Designing a nanobody against a Bacteroidota Clan AA aspartic protease

Target protease: MRCMQRIHNSDKPQSSNKRKIMIIKIPIKNLDIEGDGCHLLVKAAFNSKHKGFLIIDTGASKSVFDMKQLENIIEIIPHEPETIKSSGISQGFLENKMGLLKKIKIGELTLTDYPVVLLDLSHINKLYEDFFNKPIWGLLGGDFLKQYQAKINYKNNSLILDIPKHPIKKNLRRKK

Starting nanobody, numbered sequentially: EVQLVESGGGLVQAGGSLRLSCVASGITIENRVMAWYRQPPGNERDWVATIYSKYTFYADSVKGRFTVSRDNAKNTLYLQMNSLEPEDTATYYCWDNRNRIWGQGTLVTVSS

Predicted starting complex, target first:
């Protein structure tokens, strides 16, 4: 897979005058693995003690997070039972769960009580352990990238997202 | 203490509709993962639907026919069941995922 394949033109922002958005840039760690191409990672944090990286995966339709590393900060959500199969120690790709991440920060983007797909990503972390000594917490797939109108700028190694203006409409009315 | 009280069950002909209610006390359902399960006679409880915030999830067997919703002002969870089939006959339970608490259940019987 070639890592130089999808350079979007970041110097021509196509923002419309009628959008209520903020544009943010998130640094990409471009891990150039000889013989395997570029691997694009962004930093994420759940709290001051839990920091890790997410892989940008334009080939994946859904974003997924590592069930094993995150089990203590996720609420498992009731979901379709057929996605829960015992496959022993195999891939874990056949055993999906849904979870609720209490908080995740990706650059200036903060997601609170965010529903995510959970998989066992130990195989992914093994693939990276000789090249990268930080935990891989998940993959950002097409659902996330489309939701935030992502642009991947290989020239500047940045992930550019369109973020809605801060919603301030619900929890401010604690009168008393 | 947390209580979930379901109501709205009854006998209905196939093709009919019912709306189930689950009134919660001791918790506020607005920012919680809530779910509906059902237990057919002589069988285990099966997951039916989950709601959190704007997100809803449905078992394949009920997708397109059932709708989960809530009224935060009344602290009440709903399950609208349309196009009912005899296979939908079950006791339906409300579930608070955080506290792992069931309601008492409400029986739905769908006659052919």
């Amino acid at each position: 897979m070639r890592c130089m394949q999808r350079i979007h033109n970041s110097d021509k922002p196509q923002s419309s005058n009628k959008r209520k958005i903020m544009i943010i840039k998130i640094p990409i760690k471009n891990l150039d693995i000889e013989g395997d191409g570029c691997h694009l990672l962004v930093k994420a944090a759940f709290n001051s003690k839990h920091k890790g990286f997410l892989i940008i995966d334009t080939g994946a339709s859904k974003s997924v997070f590592d069930m094993k590393q995150l089990e203590n900060i996720i609420e498992i959500i009731p979901h379709e039972p057929e996605t829960i199969k015992s496959s022993g120690i195999s891939q874990g790709f056949l055993e999906n769960k849904m979870g609720l991440l209490k908080k995740i920060k990706i650059g200036e983007l903060t997601l609170t009580d965010y529903p995510v797909v959970l998989l066992d990503l130990s195989h992914i972390n093994k693939l990276y352990e000789d090249f990268f000594n930080k935990p891989i917490w998940g993959l950002l797939g097409g659902d996330f990238l489309k939701q935030y109108q992502a642009k991947i700028n290989y020239k500047n190694n940045s992930l550019i997202l369109d973020i809605p203006k801060h919603p301030i409409k619900k929890n401010l009315r604690r009168k008393k | 203490e947390v209580q979930l009280v379901e109501s709205g069950g009854g006998l209905v002909q196939a093709g009919g509709s019912l709306r189930l209610s689950c009134v919660a006390s001791g918790i506020t359902i607005e920012n919680r993962v809530m779910a509906w399960y059902r237990q057919p006679p002589g069988n285990e409880r099966d997951w039916v639907a989950t709601i959190y915030s704007k997100y809803t999830f449905y078992a394949d067997s009920v997708k397109g026919r059932f709708t989960v919703s809530r009224d935060n002002a009344k602290n009440t969870l709903y399950l609208q069941m349309n196009s009912l089939e005899p296979e939908d006959t079950a006791t339906y339970y409300c579930w608070d995922n955080r506290n792992r608490i069931w309601g008492q259940g409400t029986l739905v019987t769908v006659s052919s």

Every structure and outcome here is a computed prediction, not a laboratory result.

Q: Should the V33A, R98Q design bind the target worse than the starting nanobody?

A: No, it should bind about the same. In CDR1, alanine only grazes target E75 and I77, which valine packs against. In CDR3, glutamine removes a positive charge near target K102 and brushes E75. Lost packing and relieved repulsion may cancel, or neither may matter much.

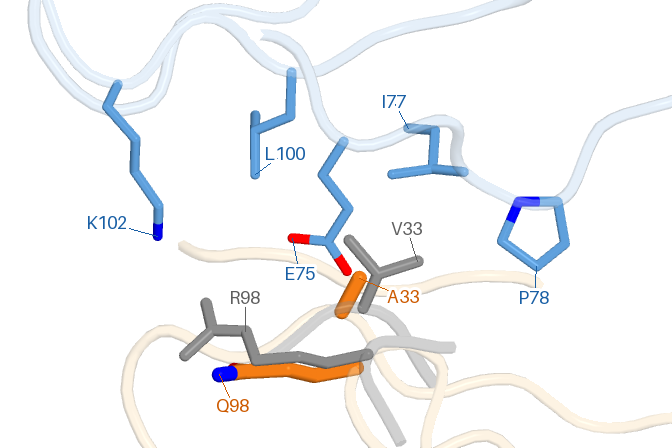
V33A and R98Q near target E75, I77 and K102, with old side chains gray, new ones orange and target residues blue. In every panel, a dashed line is a polar contact in that particular model; a bond that most other predictions lack is treated as absent in the text.

Q: After V33K, F57Y and R98I, how well does the nanobody bind?

A: Probably far less well. No reliable bound structure emerges to show what becomes of binder V33's packing, or that of F57 in CDR2 against target H79 and M98. Lysine may fit poorly beside nonpolar target I77, but no replacement is isolated.

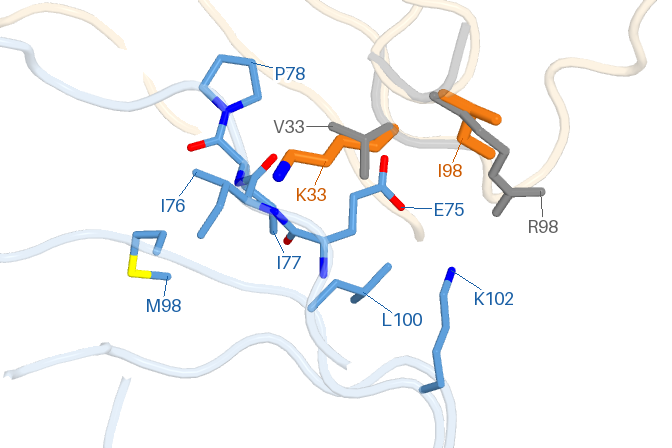
V33K and R98I laid onto the earlier pose, near target E75, I77 and K102.

Q: Would Y55Q hurt how the nanobody sticks to the target?

A: No, likely no real effect. The CDR2 tyrosine packs against target P115, while glutamine merely skims P115 and D113. That ring contact appears dispensable, though the starting nanobody remains the current lead.

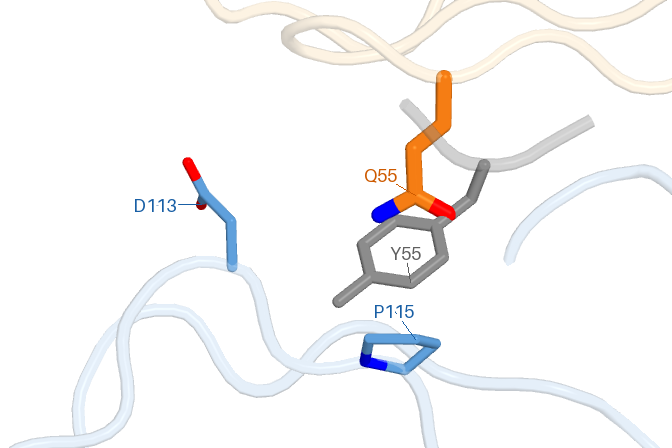
Y55Q beside target D113 and P115.

Q: Does S53K compromise binding?

A: No, it is predicted to strengthen it. The CDR2 serine has no lasting target contact, whereas lysine packs against target D113 and forms a salt bridge with it. A long, positive side chain reaching this acid plausibly explains the gain, even as binder F57 loses contact with target M98. This design becomes the current lead.

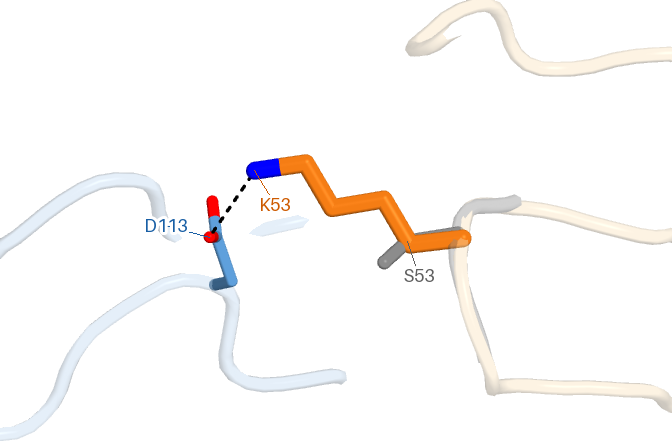
S53K beside target D113, with the old binder laid onto the new pose.

Q: Is binding preserved with Y52K, W95M and N97H?

A: No, predicted binding falls sharply. Binder Y52 packs against target L100 and D113 and hydrogen-bonds to D113. Lysine keeps L100 but forms a salt bridge with target E75, and binder K53 stops packing on D113. In CDR3, H97 keeps asparagine's backbone bond to target I76 and packing on P78, but loses its hydrogen bond to E75. Binder M95, like tryptophan, hardly reaches P78. The new salt bridge and binder F57's restored contact with target M98 apparently cannot offset the losses.

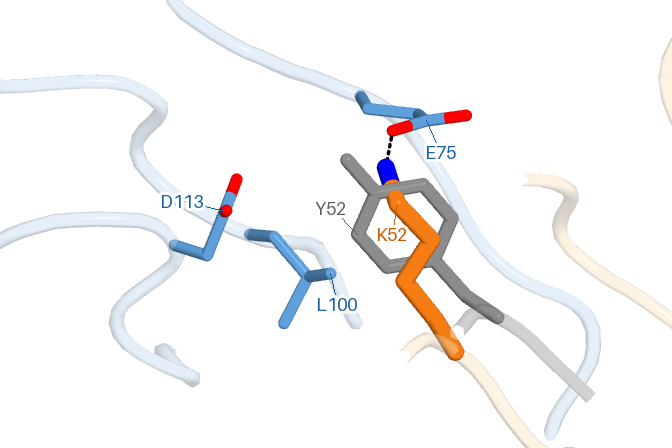
Y52K among target E75, L100 and D113.

Q: Should the V33I design bind worse than the current lead?

A: No, it should bind about equally well. Isoleucine keeps valine's packing on target E75 and I77 and also reaches P78 and L100. The extra contact brings no clear benefit, and valine stays.

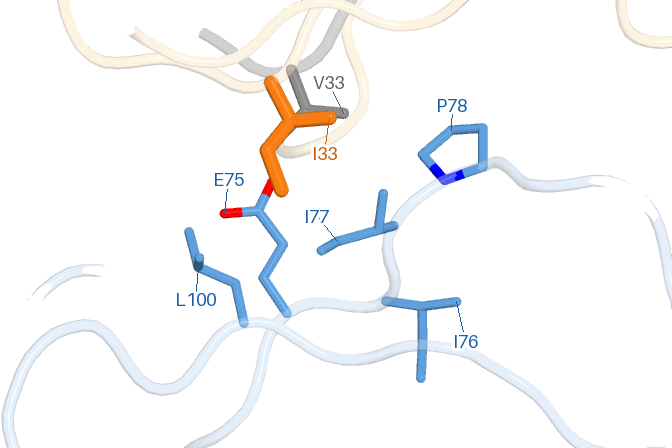
V33I near target E75, I77, P78 and L100.

Q: How well does the nanobody bind after Y52F and T56I?

A: Probably better than before. Binder F52 still packs against target L100 and D113, giving up tyrosine's hydrogen bond to D113. Neither threonine nor isoleucine at CDR2 position 56 contacts the target consistently. The hydroxyl thus seems unnecessary, but the contacts do not explain the gain. Both replacements enter the current lead.

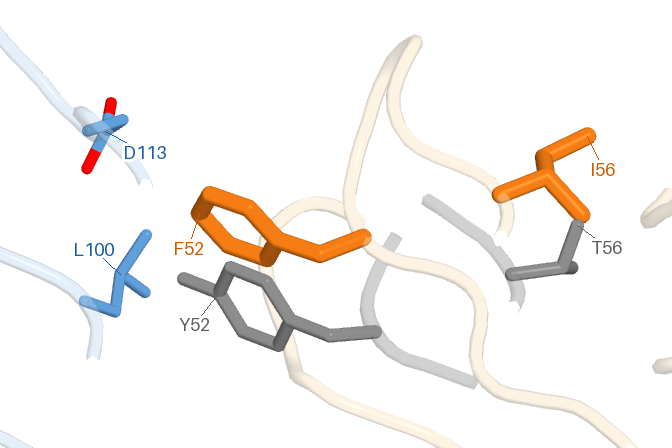
Y52F and T56I, with target L100 and D113.

Q: Would V33I hurt binding now that F52 and I56 are in place?

A: No, again likely no real effect. Isoleucine stays against target E75 and trades I77 for L100, while binder F57 loses a contact with target P115. The packing shifts without evident profit, so the current lead stands.

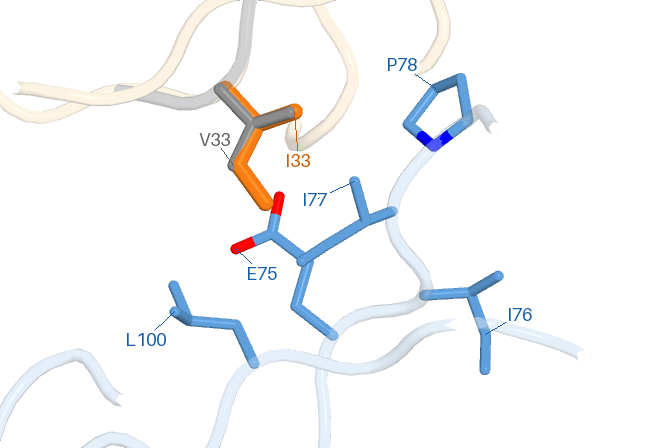
V33I beside target E75, I77 and L100.

Q: Do F57L, A59I and N97E compromise binding?

A: Yes, severely, according to the prediction, which finds no convincing bound arrangement. In the current lead, binder F57 packs against target I77, H79 and P115, and binder A59 grazes target E80. Glutamate at 97 would put a negative charge where asparagine hydrogen-bonds to target E75. Repulsion is plausible, though the smaller L57 or bulkier I59 could contribute.

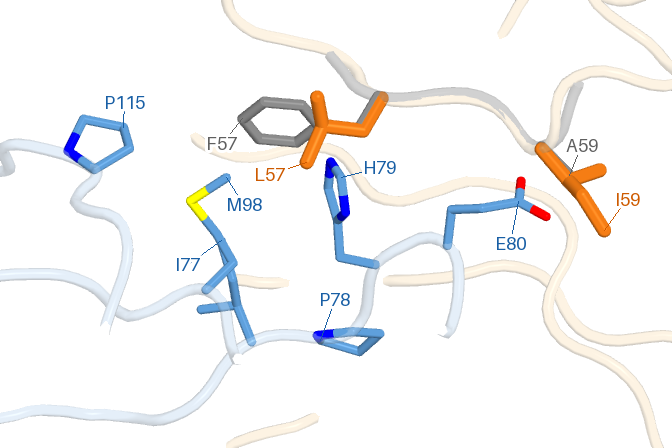
F57L and A59I laid onto the earlier pose, near target I77, H79, E80 and P115.

Q: Is binding preserved with R32H, V33I and F57Y?

A: Preserved and improved, in the prediction. Binder Y57 keeps target I77 and exchanges H79 and P115 for M98. Binder I33 packs on target E75 and L100, while CDR1 position 32 has no stable contact before or after. Binder R98 gains a backbone hydrogen bond to E75, and framework Y37 loses its packing on target P78.

V33I alone makes little difference, so the gain probably needs another of these replacements or their combination. All three join the current lead. Tyrosine's success here also suggests that F57Y alone does not explain the earlier loss with V33K and R98I.

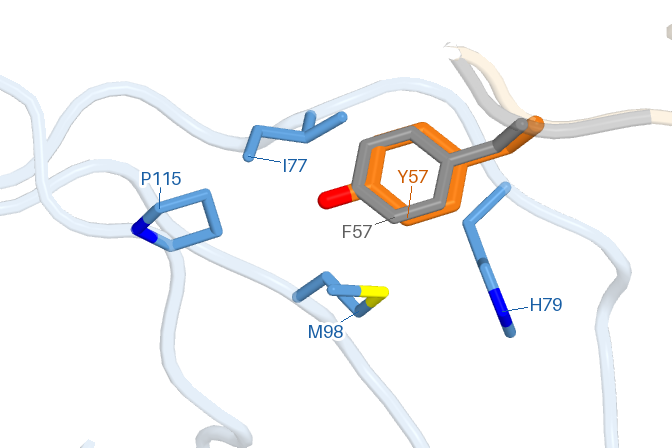
F57Y among target I77, H79, M98 and P115.

Q: Should the K53N, R98T design bind worse than the current lead?

A: Yes, it should bind much worse, and its position on the target is uncertain. Short, neutral asparagine cannot reproduce lysine's salt bridge with target D113, a likely cost. Threonine might also disturb the backbone bond from binder position 98 to target E75.

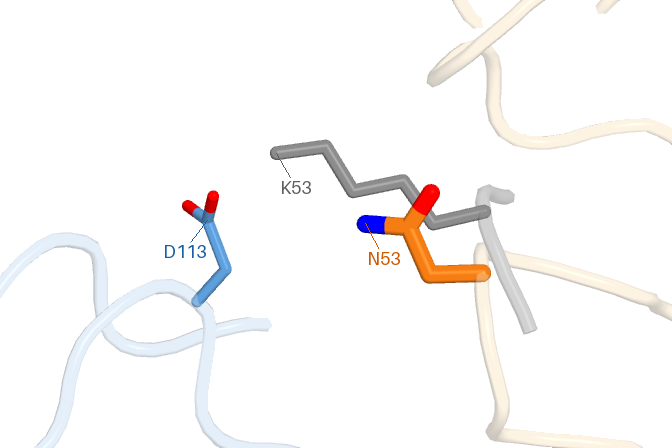
K53N beside target D113.

Q: After T28I, how well does the nanobody bind?

A: Probably about as well as before. Neither side chain at this CDR1 position holds a target contact, so added nonpolar bulk seems to have nothing to meet. Binder I33 picks up target I77, but the current lead is unchanged.

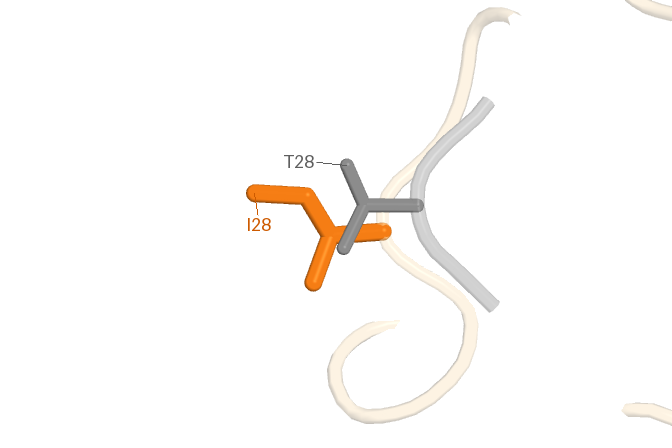
T28I, with no target residue close enough to draw.

Q: Would Y55R and N97P hurt binding?

A: Yes, they are predicted to hurt badly, leaving no dependable model of the complex. Arginine replaces the ring against target P115, a contact that Y55Q suggests is dispensable. Proline is the likelier problem: it lacks asparagine's amide for bonding to target E75 and I76, and it constrains CDR3.

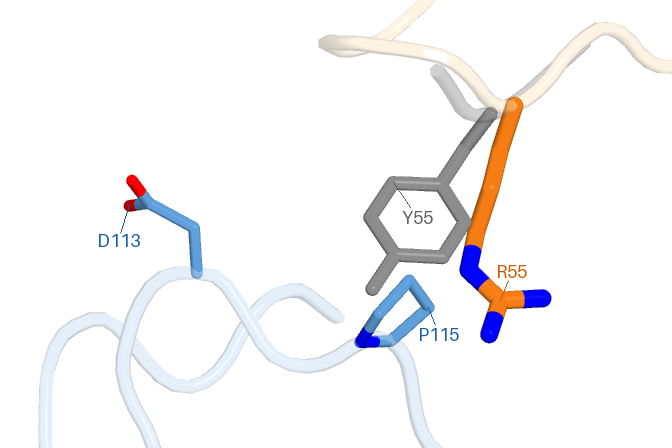
Y55R laid onto the earlier pose, near target D113 and P115.

Q: Do Y55H and Y57M compromise binding?

A: Yes, modelled binding is greatly weakened. Binder H55 only brushes target P115 and D113. Binder M57 keeps target M98 but loses I77, although binder Y37 regains target P78. Since glutamine at 55 loosens contact similarly without clear cost, losing the aromatic ring at 57 is the stronger suspect.

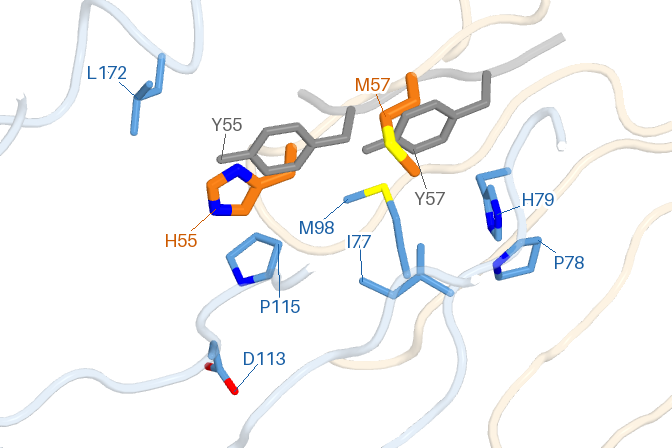
Y55H and Y57M near target I77, M98, D113 and P115.

Q: Is binding preserved with Y55W, Y57S and N97Y?

A: No, it is expected to drop steeply, and no trustworthy bound structure results. Serine is probably too small to cover target I77 and M98. Tyrosine at 97 may crowd the polar site at target E75 and I76, and tryptophan adds bulk by P115. Their effects cannot be separated.

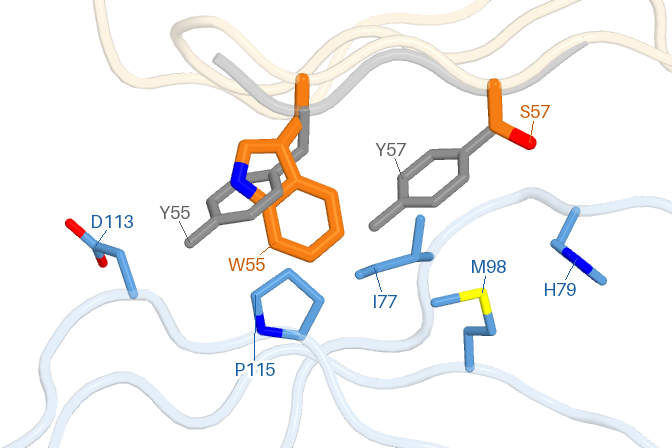
Y55W and Y57S laid onto the earlier pose, near target I77, M98 and P115.

Q: Should the I33T, Y55I design bind worse than the current lead?

A: No, it should bind about the same. Binder T33 swaps packing on target E75 and L100 for a hydrogen bond to E75 and packing on I77. Binder I55 meets target P115 as tyrosine does. Binder Y37 regains target P78, while binder R98 loses its backbone bond to E75. These exchanges seem to balance, and neither replacement is kept.

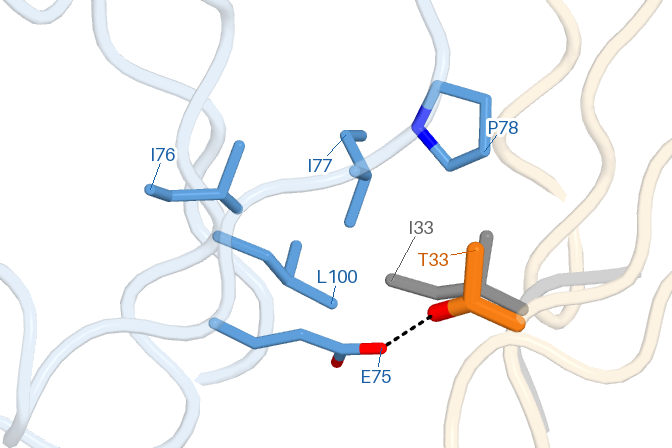
I33T near target E75, I77 and L100.

The best design overall carries R32H, V33I, Y52F, S53K, T56I and F57Y. It is predicted to bind far better than the starting nanobody, with moderate confidence in the modelled interface.

Final sequence: EVQLVESGGGLVQAGGSLRLSCVASGITIENHIMAWYRQPPGNERDWVATIFKKYIYYADSVKGRFTVSRDNAKNTLYLQMNSLEPEDTATYYCWDNRNRIWGQGTLVTVSS

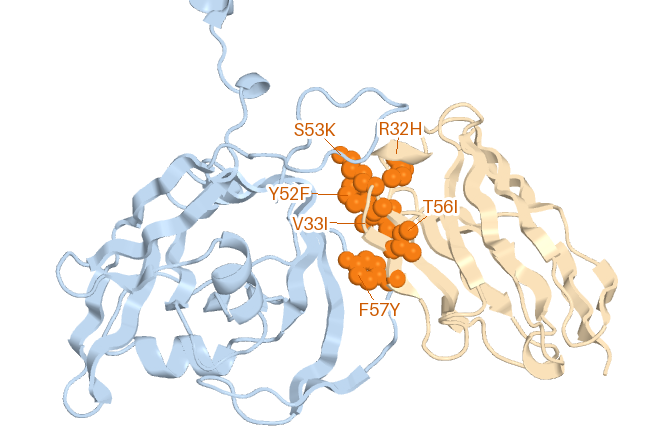
The final complex, with the target pale blue, the binder pale orange and side chains that differ from the start as orange spheres.

The predictions favor a binder that grips the target's loop from E75 to E80 and reaches the strand residues M98, L100 and D113. Binder A35, W47 and T50 pack around target P78, with W47 and T50 bonding to its backbone. Binder D60 makes a backbone bond to target E80 despite their like charges. None of those four positions is varied here.

In CDR2, the predictions favor lysine at 53 for target D113, the only gain traced to a single replacement, and aromatic rings at 52 for target L100 and at 57 for target I77 and M98. In CDR3, they favor asparagine at 97, bonding to target E75 and I76. Binder position 33 tolerates small or branched uncharged side chains, and 55 accepts glutamine or isoleucine. The changes to avoid are replacing N97 or K53, removing the ring at 57, and placing lysine at 33 or 52, although each warning rests on designs with several replacements.